The nanobody covers a patch of helix, strand and loop on a PTS EIIB type-3 domain-containing protein from Enterococcaceae, a surface where prolines and other hydrophobic residues lie among acidic side chains and a histidine. All structures and effects on binding described here are inferred by computation, and none has been measured.

Target sequence: MMKKIAFVLYGKQLVSVTYIGGLPYTKDLEKKLQAALADTYEVTFKWEEALKNQTVDALIIPEPFMPILNEGNIPEIKVPAHLLLDKQVVEVKRIIDEFFY

Starting nanobody: QVQLQESGGGLVQPGGSLRLSCAASGSISSFDSMGWYRQDPGKGRELVALILKSGKAFYAGSVKGRFTISRDNAKNTVYLEMSSLKPEDTAVYYCNAYRYYPNGKSEDFWGQGTQVTVSS

In silico complex, binder last:
Amino acid sequence: MMKKIAFVLYGKQLVSVTYIGGLPYTKDLEKKLQAALADTYEVTFKWEEALKNQTVDALIIPEPFMPILNEGNIPEIKVPAHLLLDKQVVEVKRIIDEFFY
Amino acid sequence: QVQLQESGGGLVQPGGSLRLSCAASGSISSFDSMGWYRQDPGKGRELVALILKSGKAFYAGSVKGRFTISRDNAKNTVYLEMSSLKPEDTAVYYCNAYRYYPNGKSEDFWGQGTQVTVSS
Repeated sequence: MMKKIAFVLYGKQLVSVTYIGGLPYTKDLEKKLQAALADTYEVTFKWEEALKNQTVDALIIPEPFMPILNEGNIPEIKVPAHLLLDKQVVEVKRIIDEFFY
Repeated sequence: QVQLQESGGGLVQPGGSLRLSCAASGSISSFDSMGWYRQDPGKGRELVALILKSGKAFYAGSVKGRFTISRDNAKNTVYLEMSSLKPEDTAVYYCNAYRYYPNGKSEDFWGQGTQVTVSS
């Protein structure tokens, strides 16, 4: 069974929304993450829905960005935000792999 | 243990300029990133600008073209040059230094903040 993960790149349920580079800029990062991770993980970027419905095995949290309210106690994998900003998706995958495997 | 101290905040008119400084108690050359965050009362802390060890800089869309982050490793100091200031830039500004280790552990240091108020 392929592990399911959700990336926390922004949050609507928090009054203030923090983006890595603004709304249109996350699309390129999302494409690169999908390409790097899809052979190993089922990936979503709809993390609020995934948390609410308990549909993922982990949340990927950029450090040291704003924390989220994780009422469902889904495991959190902390990833350096600078790796996401610099689109170092291979290193991001390595961190996620070390958590699961 | 690194301590960070911000300075340079204050009251300024719209369109004005300020320079924030963040002095570290030790070497900053080993941090993977340093940055500036800001927080309005009752809101979460948001990224304003981040500078990587390589010198590459990233900015929130709302400040891009108006703010410039820089670091001086010899002086163990990070700067935020703010120009064309707007009332919506009013916030407490925090300096951050972040280091990540291969074993999955991280160090995350914050200053106590400096108030910037942009008001006519």

Residues are numbered sequentially along each chain, without an antibody numbering scheme. Every mutation is in the nanobody, and each mutant is made from and compared with the incumbent, the best design so far.

## S33N+L50F

S33N+L50F is predicted to diminish binding sharply. S33 in CDR1 has no stable contact, and L50 in CDR2 only grazes target L85. The mutant cannot be placed reliably on the target. Larger side chains may crowd the interface, but neither mutation can be blamed individually.

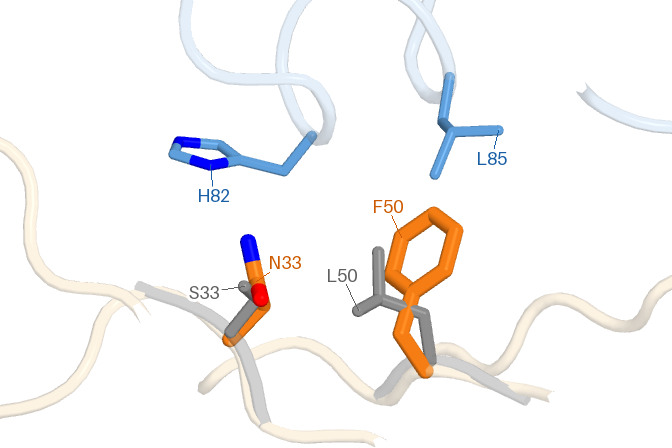
S33N+L50F overlaid on the earlier pose, with old side chains gray, new ones orange and target H82 and L85 blue. Dashes in these pictures mark polar contacts in a single prediction; the discussion ignores those that don't recur across predictions.

## N96L+Y98L

The calculation strongly disfavors N96L+Y98L in CDR3. N96 brushes target P64, while Y98 hydrogen-bonds to target E63 and rests against E63, P64 and P80. No dependable pose emerges. Losing an aromatic ring, a good partner for prolines, is a plausible cause, although N96L may contribute.

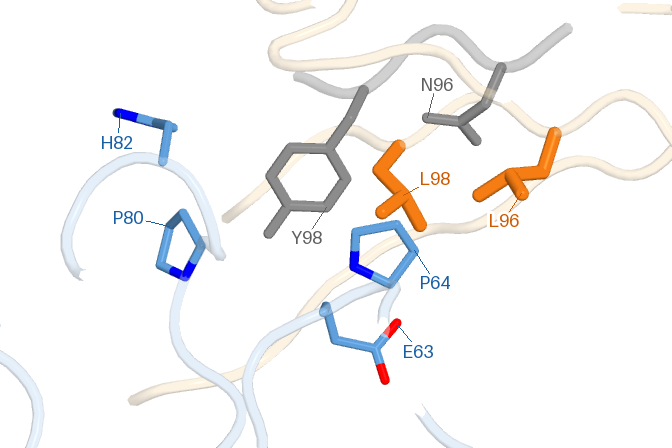
N96L+Y98L beside target E63, P64, P80 and H82.

## F58D

F58D is expected to reduce affinity greatly. F58 in CDR2 lies against target L85, and with aspartate the binding geometry becomes uncertain. A short, charged side chain is probably a poor substitute in this hydrophobic contact.

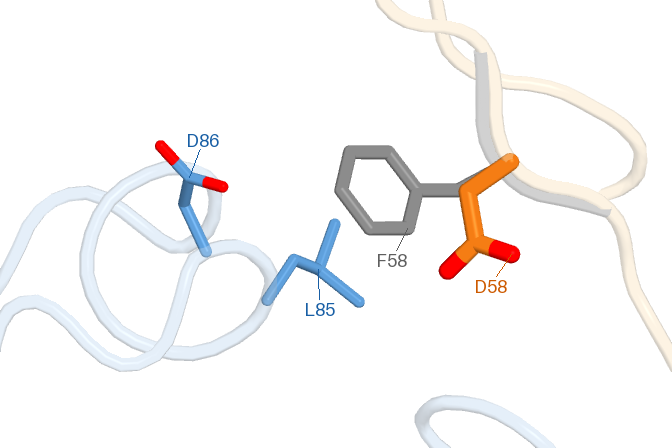
F58D overlaid on the earlier pose, with target L85 and D86.

## F58P

F58P is predicted to destabilize the complex severely. Proline is uncharged, yet it too yields no reliable pose. It probably lacks the reach of phenylalanine toward target L85, and it may also distort the backbone.

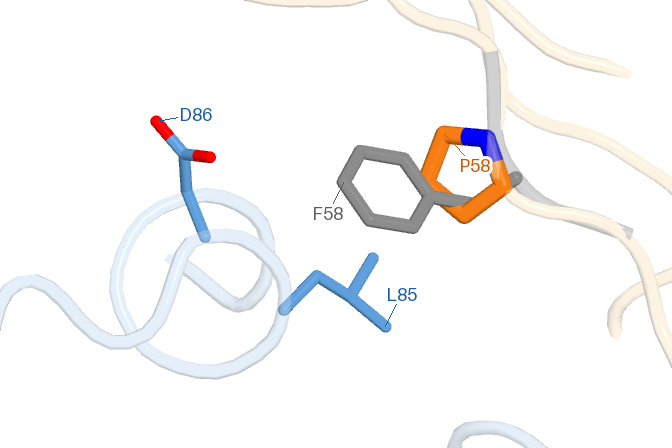
F58P superimposed on the earlier pose near target L85 and D86.

## S33H

S33H is disfavored by the calculation. Where serine had no lasting partner, histidine meets target P64 and H82, and the nanobody changes position. Accommodating the ring may cost more than the new contacts return.

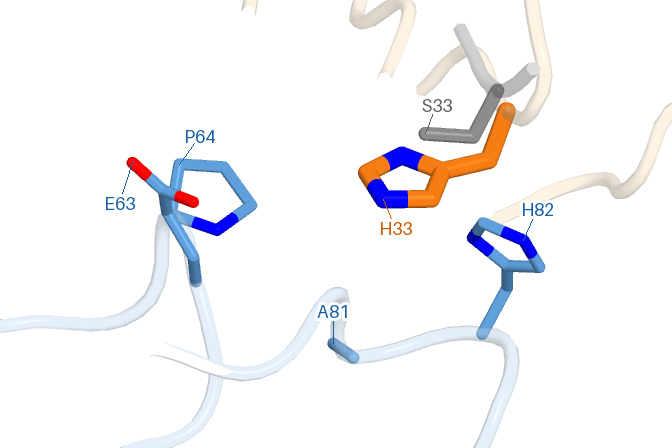
S33H with target E63, P64, A81 and H82.

## D108H

In CDR3, D108H is expected to reduce affinity. The aspartate makes only glancing contact with target P64, and the histidine mutant has no well-defined pose. So marginal a contact does not explain the loss.

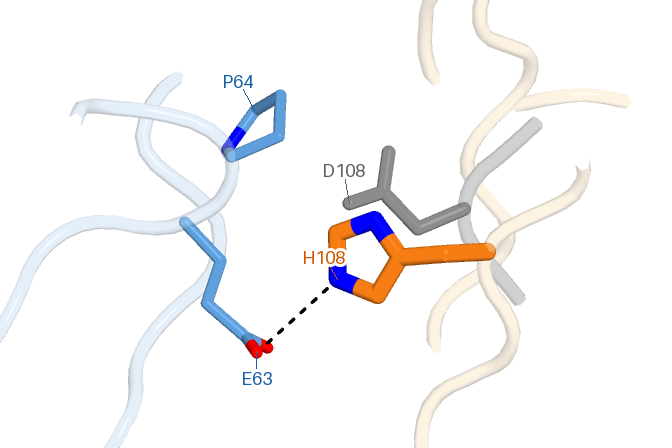
D108H near target E63 and P64.

## D32A

D32A is predicted to diminish binding substantially. D32 in CDR1 sits against target H82, and trimming it to alanine leaves the placement of the nanobody unresolved. The carboxylate may be a useful polar partner for the histidine, or it may help shape the loop.

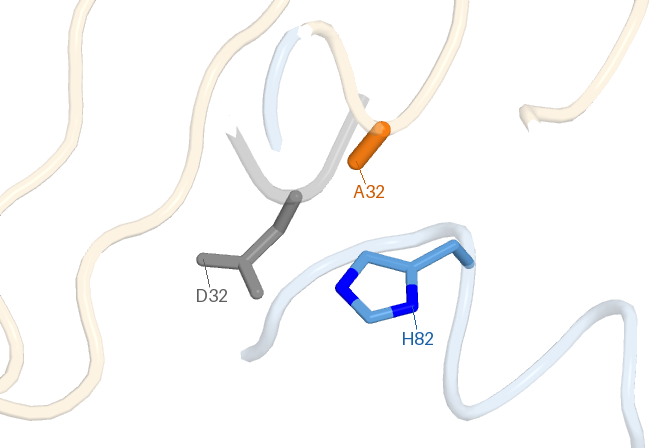
D32A beside target H82.

## S106G

The calculation weighs heavily against S106G. S106 in CDR3 hydrogen-bonds to target E63, and no trustworthy pose is found with glycine. Removing the hydroxyl and loosening the backbone could each undermine that bond.

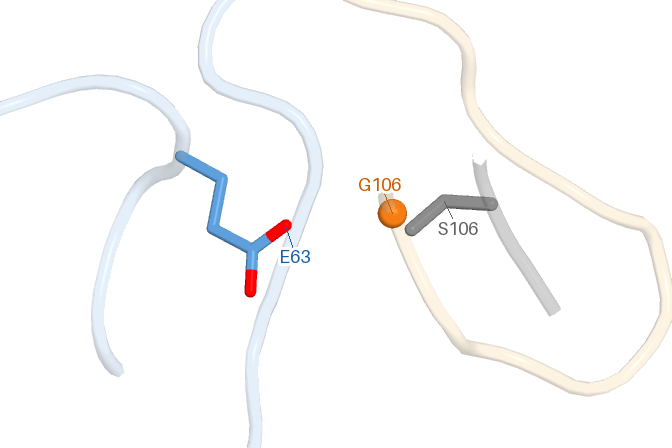
S106G beside target E63.

## S33R

S33R is predicted to destabilize the complex. Serine has no steady contact to lose, yet the arginine mutant cannot be positioned with confidence. Together with the histidine and asparagine mutants, this suggests that position 33 has little spare room.

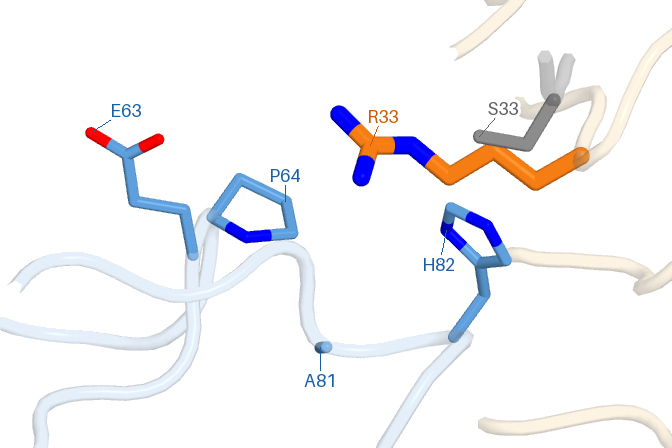
S33R with target E63, P64, A81 and H82.

## Y98K+P102H

A large reduction in affinity is expected for Y98K+P102H. Lysine removes the ring that lies on target E63, P64 and P80, whereas P102, also in CDR3, merely skims target R94. Lysine could in principle pair with E63, but no reliable pose supports this, and the two effects cannot be separated.

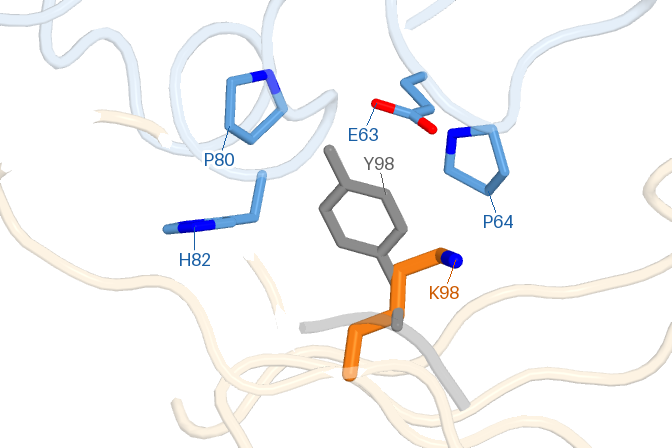
Y98K with target E63, P64, P80 and H82.

## D108N

D108N is predicted to boost binding, and it replaces the starting design as the incumbent. The pose shifts, but asparagine only grazes target P64, as aspartate did, so the contacts do not explain the gain. Removing a negative charge near target E63 may help. Since histidine was disfavored, keeping the side chain compact would have to matter too.

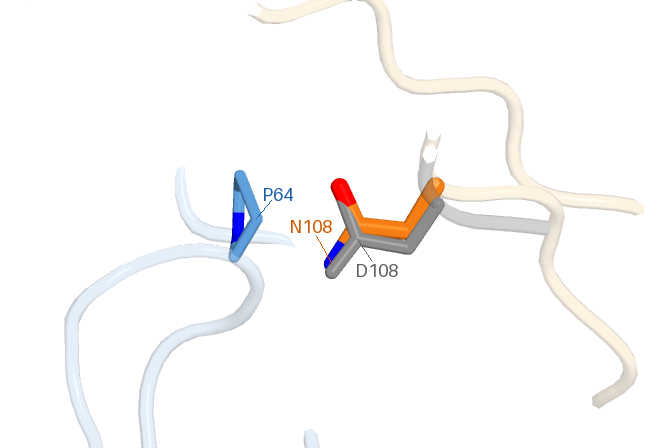
D108N beside target P64.

## N108W

N108W is expected to reduce affinity, so N108 stays. Tryptophan presses on target E63 and P64, and the nanobody moves. In its framework, Y37 gains a hydrogen bond to the backbone of target P64 and a contact with target M66, while L47 reaches target I20. These additions do not account for the outcome, though the bulky ring may impose a poorer overall fit.

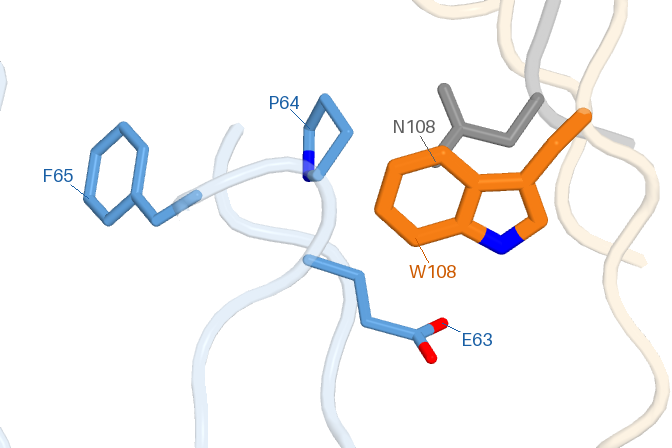
N108W with target E63, P64 and F65.

## F58I

The calculation disfavors F58I. Isoleucine keeps the contact with target L85 in an altered pose. The penalty is milder than those of aspartate and proline in the starting design, suggesting that hydrophobicity supplies part of what this position needs and the broad aromatic ring supplies more.

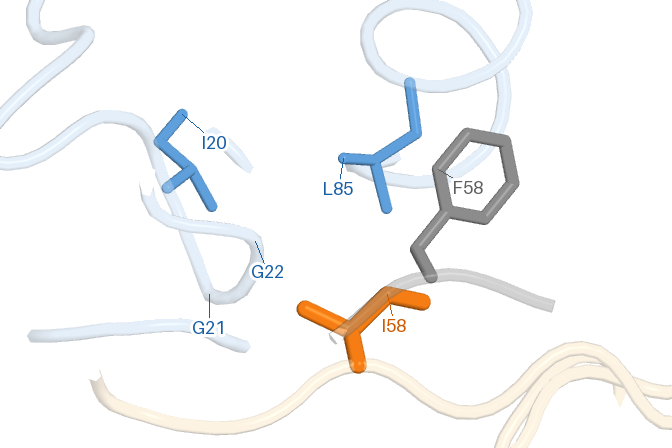
F58I with target I20, G21, G22 and L85.

## Y98F

Y98F leaves predicted affinity essentially unchanged, and the incumbent keeps its tyrosine. The pose adjusts and the hydrogen bond to target E63 disappears, but phenylalanine touches target E63, P64, P80 and H82, just as tyrosine does in the incumbent. The ring therefore appears to matter more than its hydroxyl.

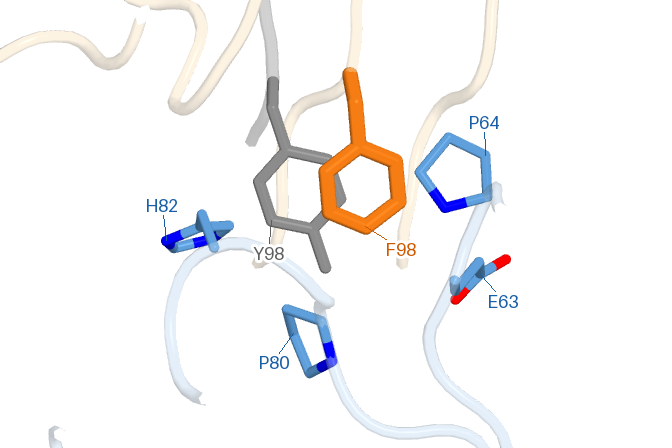
Y98F with target E63, P64, P80 and H82.

## F58N+Y98T

F58N+Y98T is predicted to destabilize the complex greatly. Small polar residues replace both the ring on target L85 and the ring on target E63, P64, P80 and H82, and no credible pose remains. Lost aromatic packing is the likely reason, although the share of each mutation is unknown.

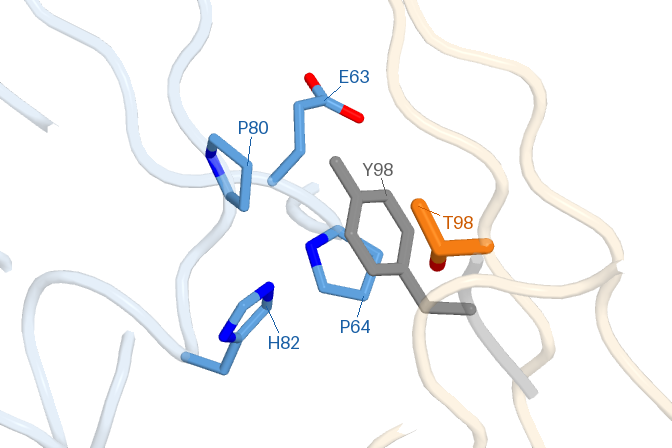
Y98T with target E63, P64, P80 and H82.

## L52I

L52I in CDR2 is expected to enhance affinity and joins D108N in the incumbent. Leucine contacts target H82, whereas isoleucine reaches both H82 and D86. As the nanobody resettles, its L50 meets target H82 and its F58 meets target D86. Moving the side-chain branch closer to the backbone may let CDR2 sit more snugly along this helix.

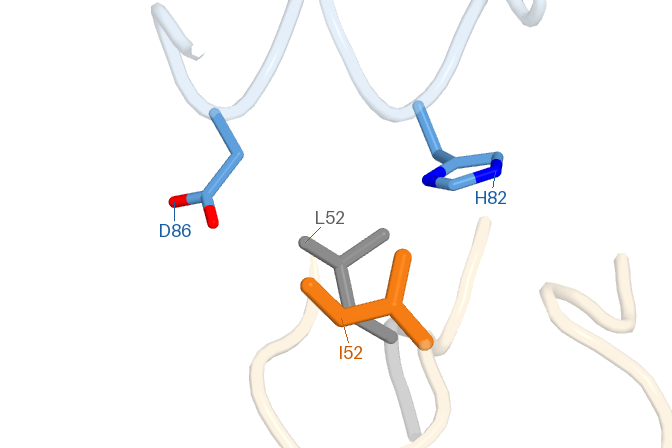
L52I beside target H82 and D86.

## I52R+Y98I

I52R+Y98I is strongly disfavored by the calculation. It replaces the isoleucine on target H82 and D86 along with the ring on target E63, P64, P80 and H82. Arginine might seem to suit D86, but the mutant has no dependable pose in which to find a salt bridge. Either mutation could be responsible.

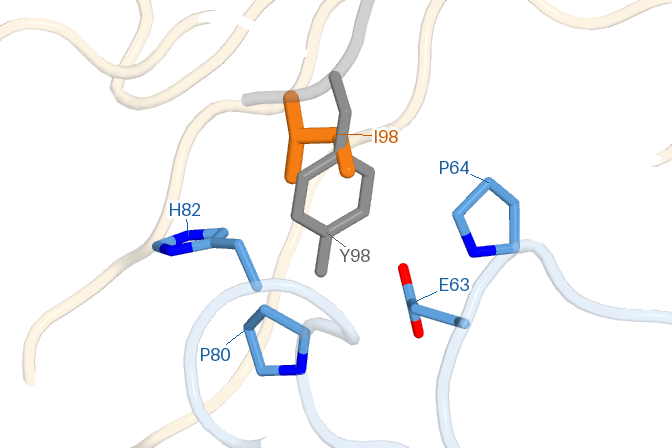
Y98I with target E63, P64, P80 and H82.

## P102G+E107D

P102G+E107D is predicted to stabilize the complex, and both mutations are carried forward. Neither CDR3 position holds a persistent target contact before or after, but nanobody N96 now rests on target P64. An indirect effect on loop shape is plausible, and it cannot be assigned to either mutation alone.

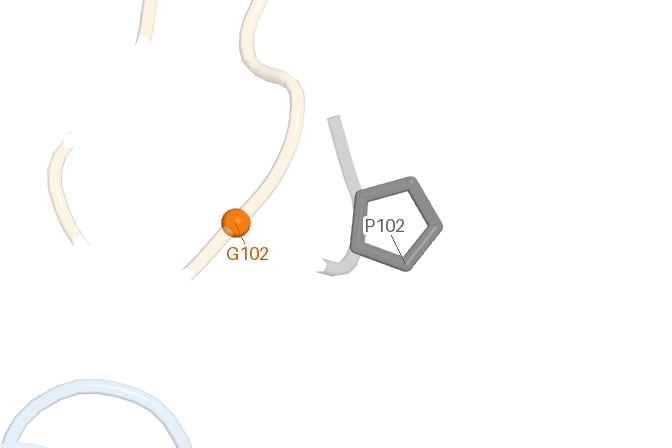
P102G, with no target residue close enough to be drawn.

## The resulting design and its interface

The best design is D108N+L52I+P102G+E107D, which the calculation favors by a large margin over the start.

Final sequence: QVQLQESGGGLVQPGGSLRLSCAASGSISSFDSMGWYRQDPGKGRELVALIIKSGKAFYAGSVKGRFTISRDNAKNTVYLEMSSLKPEDTAVYYCNAYRYYGNGKSDNFWGQGTQVTVSS

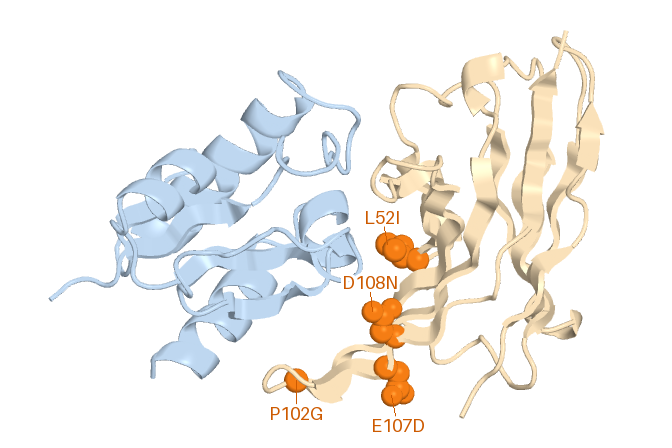
The whole final complex, with the target pale blue, the nanobody pale orange and side chains that differ from the start shown as orange spheres.

The predictions favor a binder with two aromatic anchors. Position 98 takes tyrosine or phenylalanine against target E63, P64, P80 and H82, and position 58 does best with phenylalanine against target L85 and D86. Around them, the calculation prefers D32 on target H82, the branched I52 on target H82 and D86, and S106 as a hydrogen-bond partner for target E63. The modelled interface also includes a salt bridge from K56 to target D86, Y100 on target P80 and I95, and framework Y37 and L47 on target F65, although no mutant tests these positions.

At the margins, the predictions favor compact side chains, with serine at 33 and neutral asparagine at 108, together with the G102 and D107 pair in CDR3. They disfavor bulk at 33 or 108, truncation of D32 or S106, and every tested mutant that gives up the aromatic ring at 58 or 98.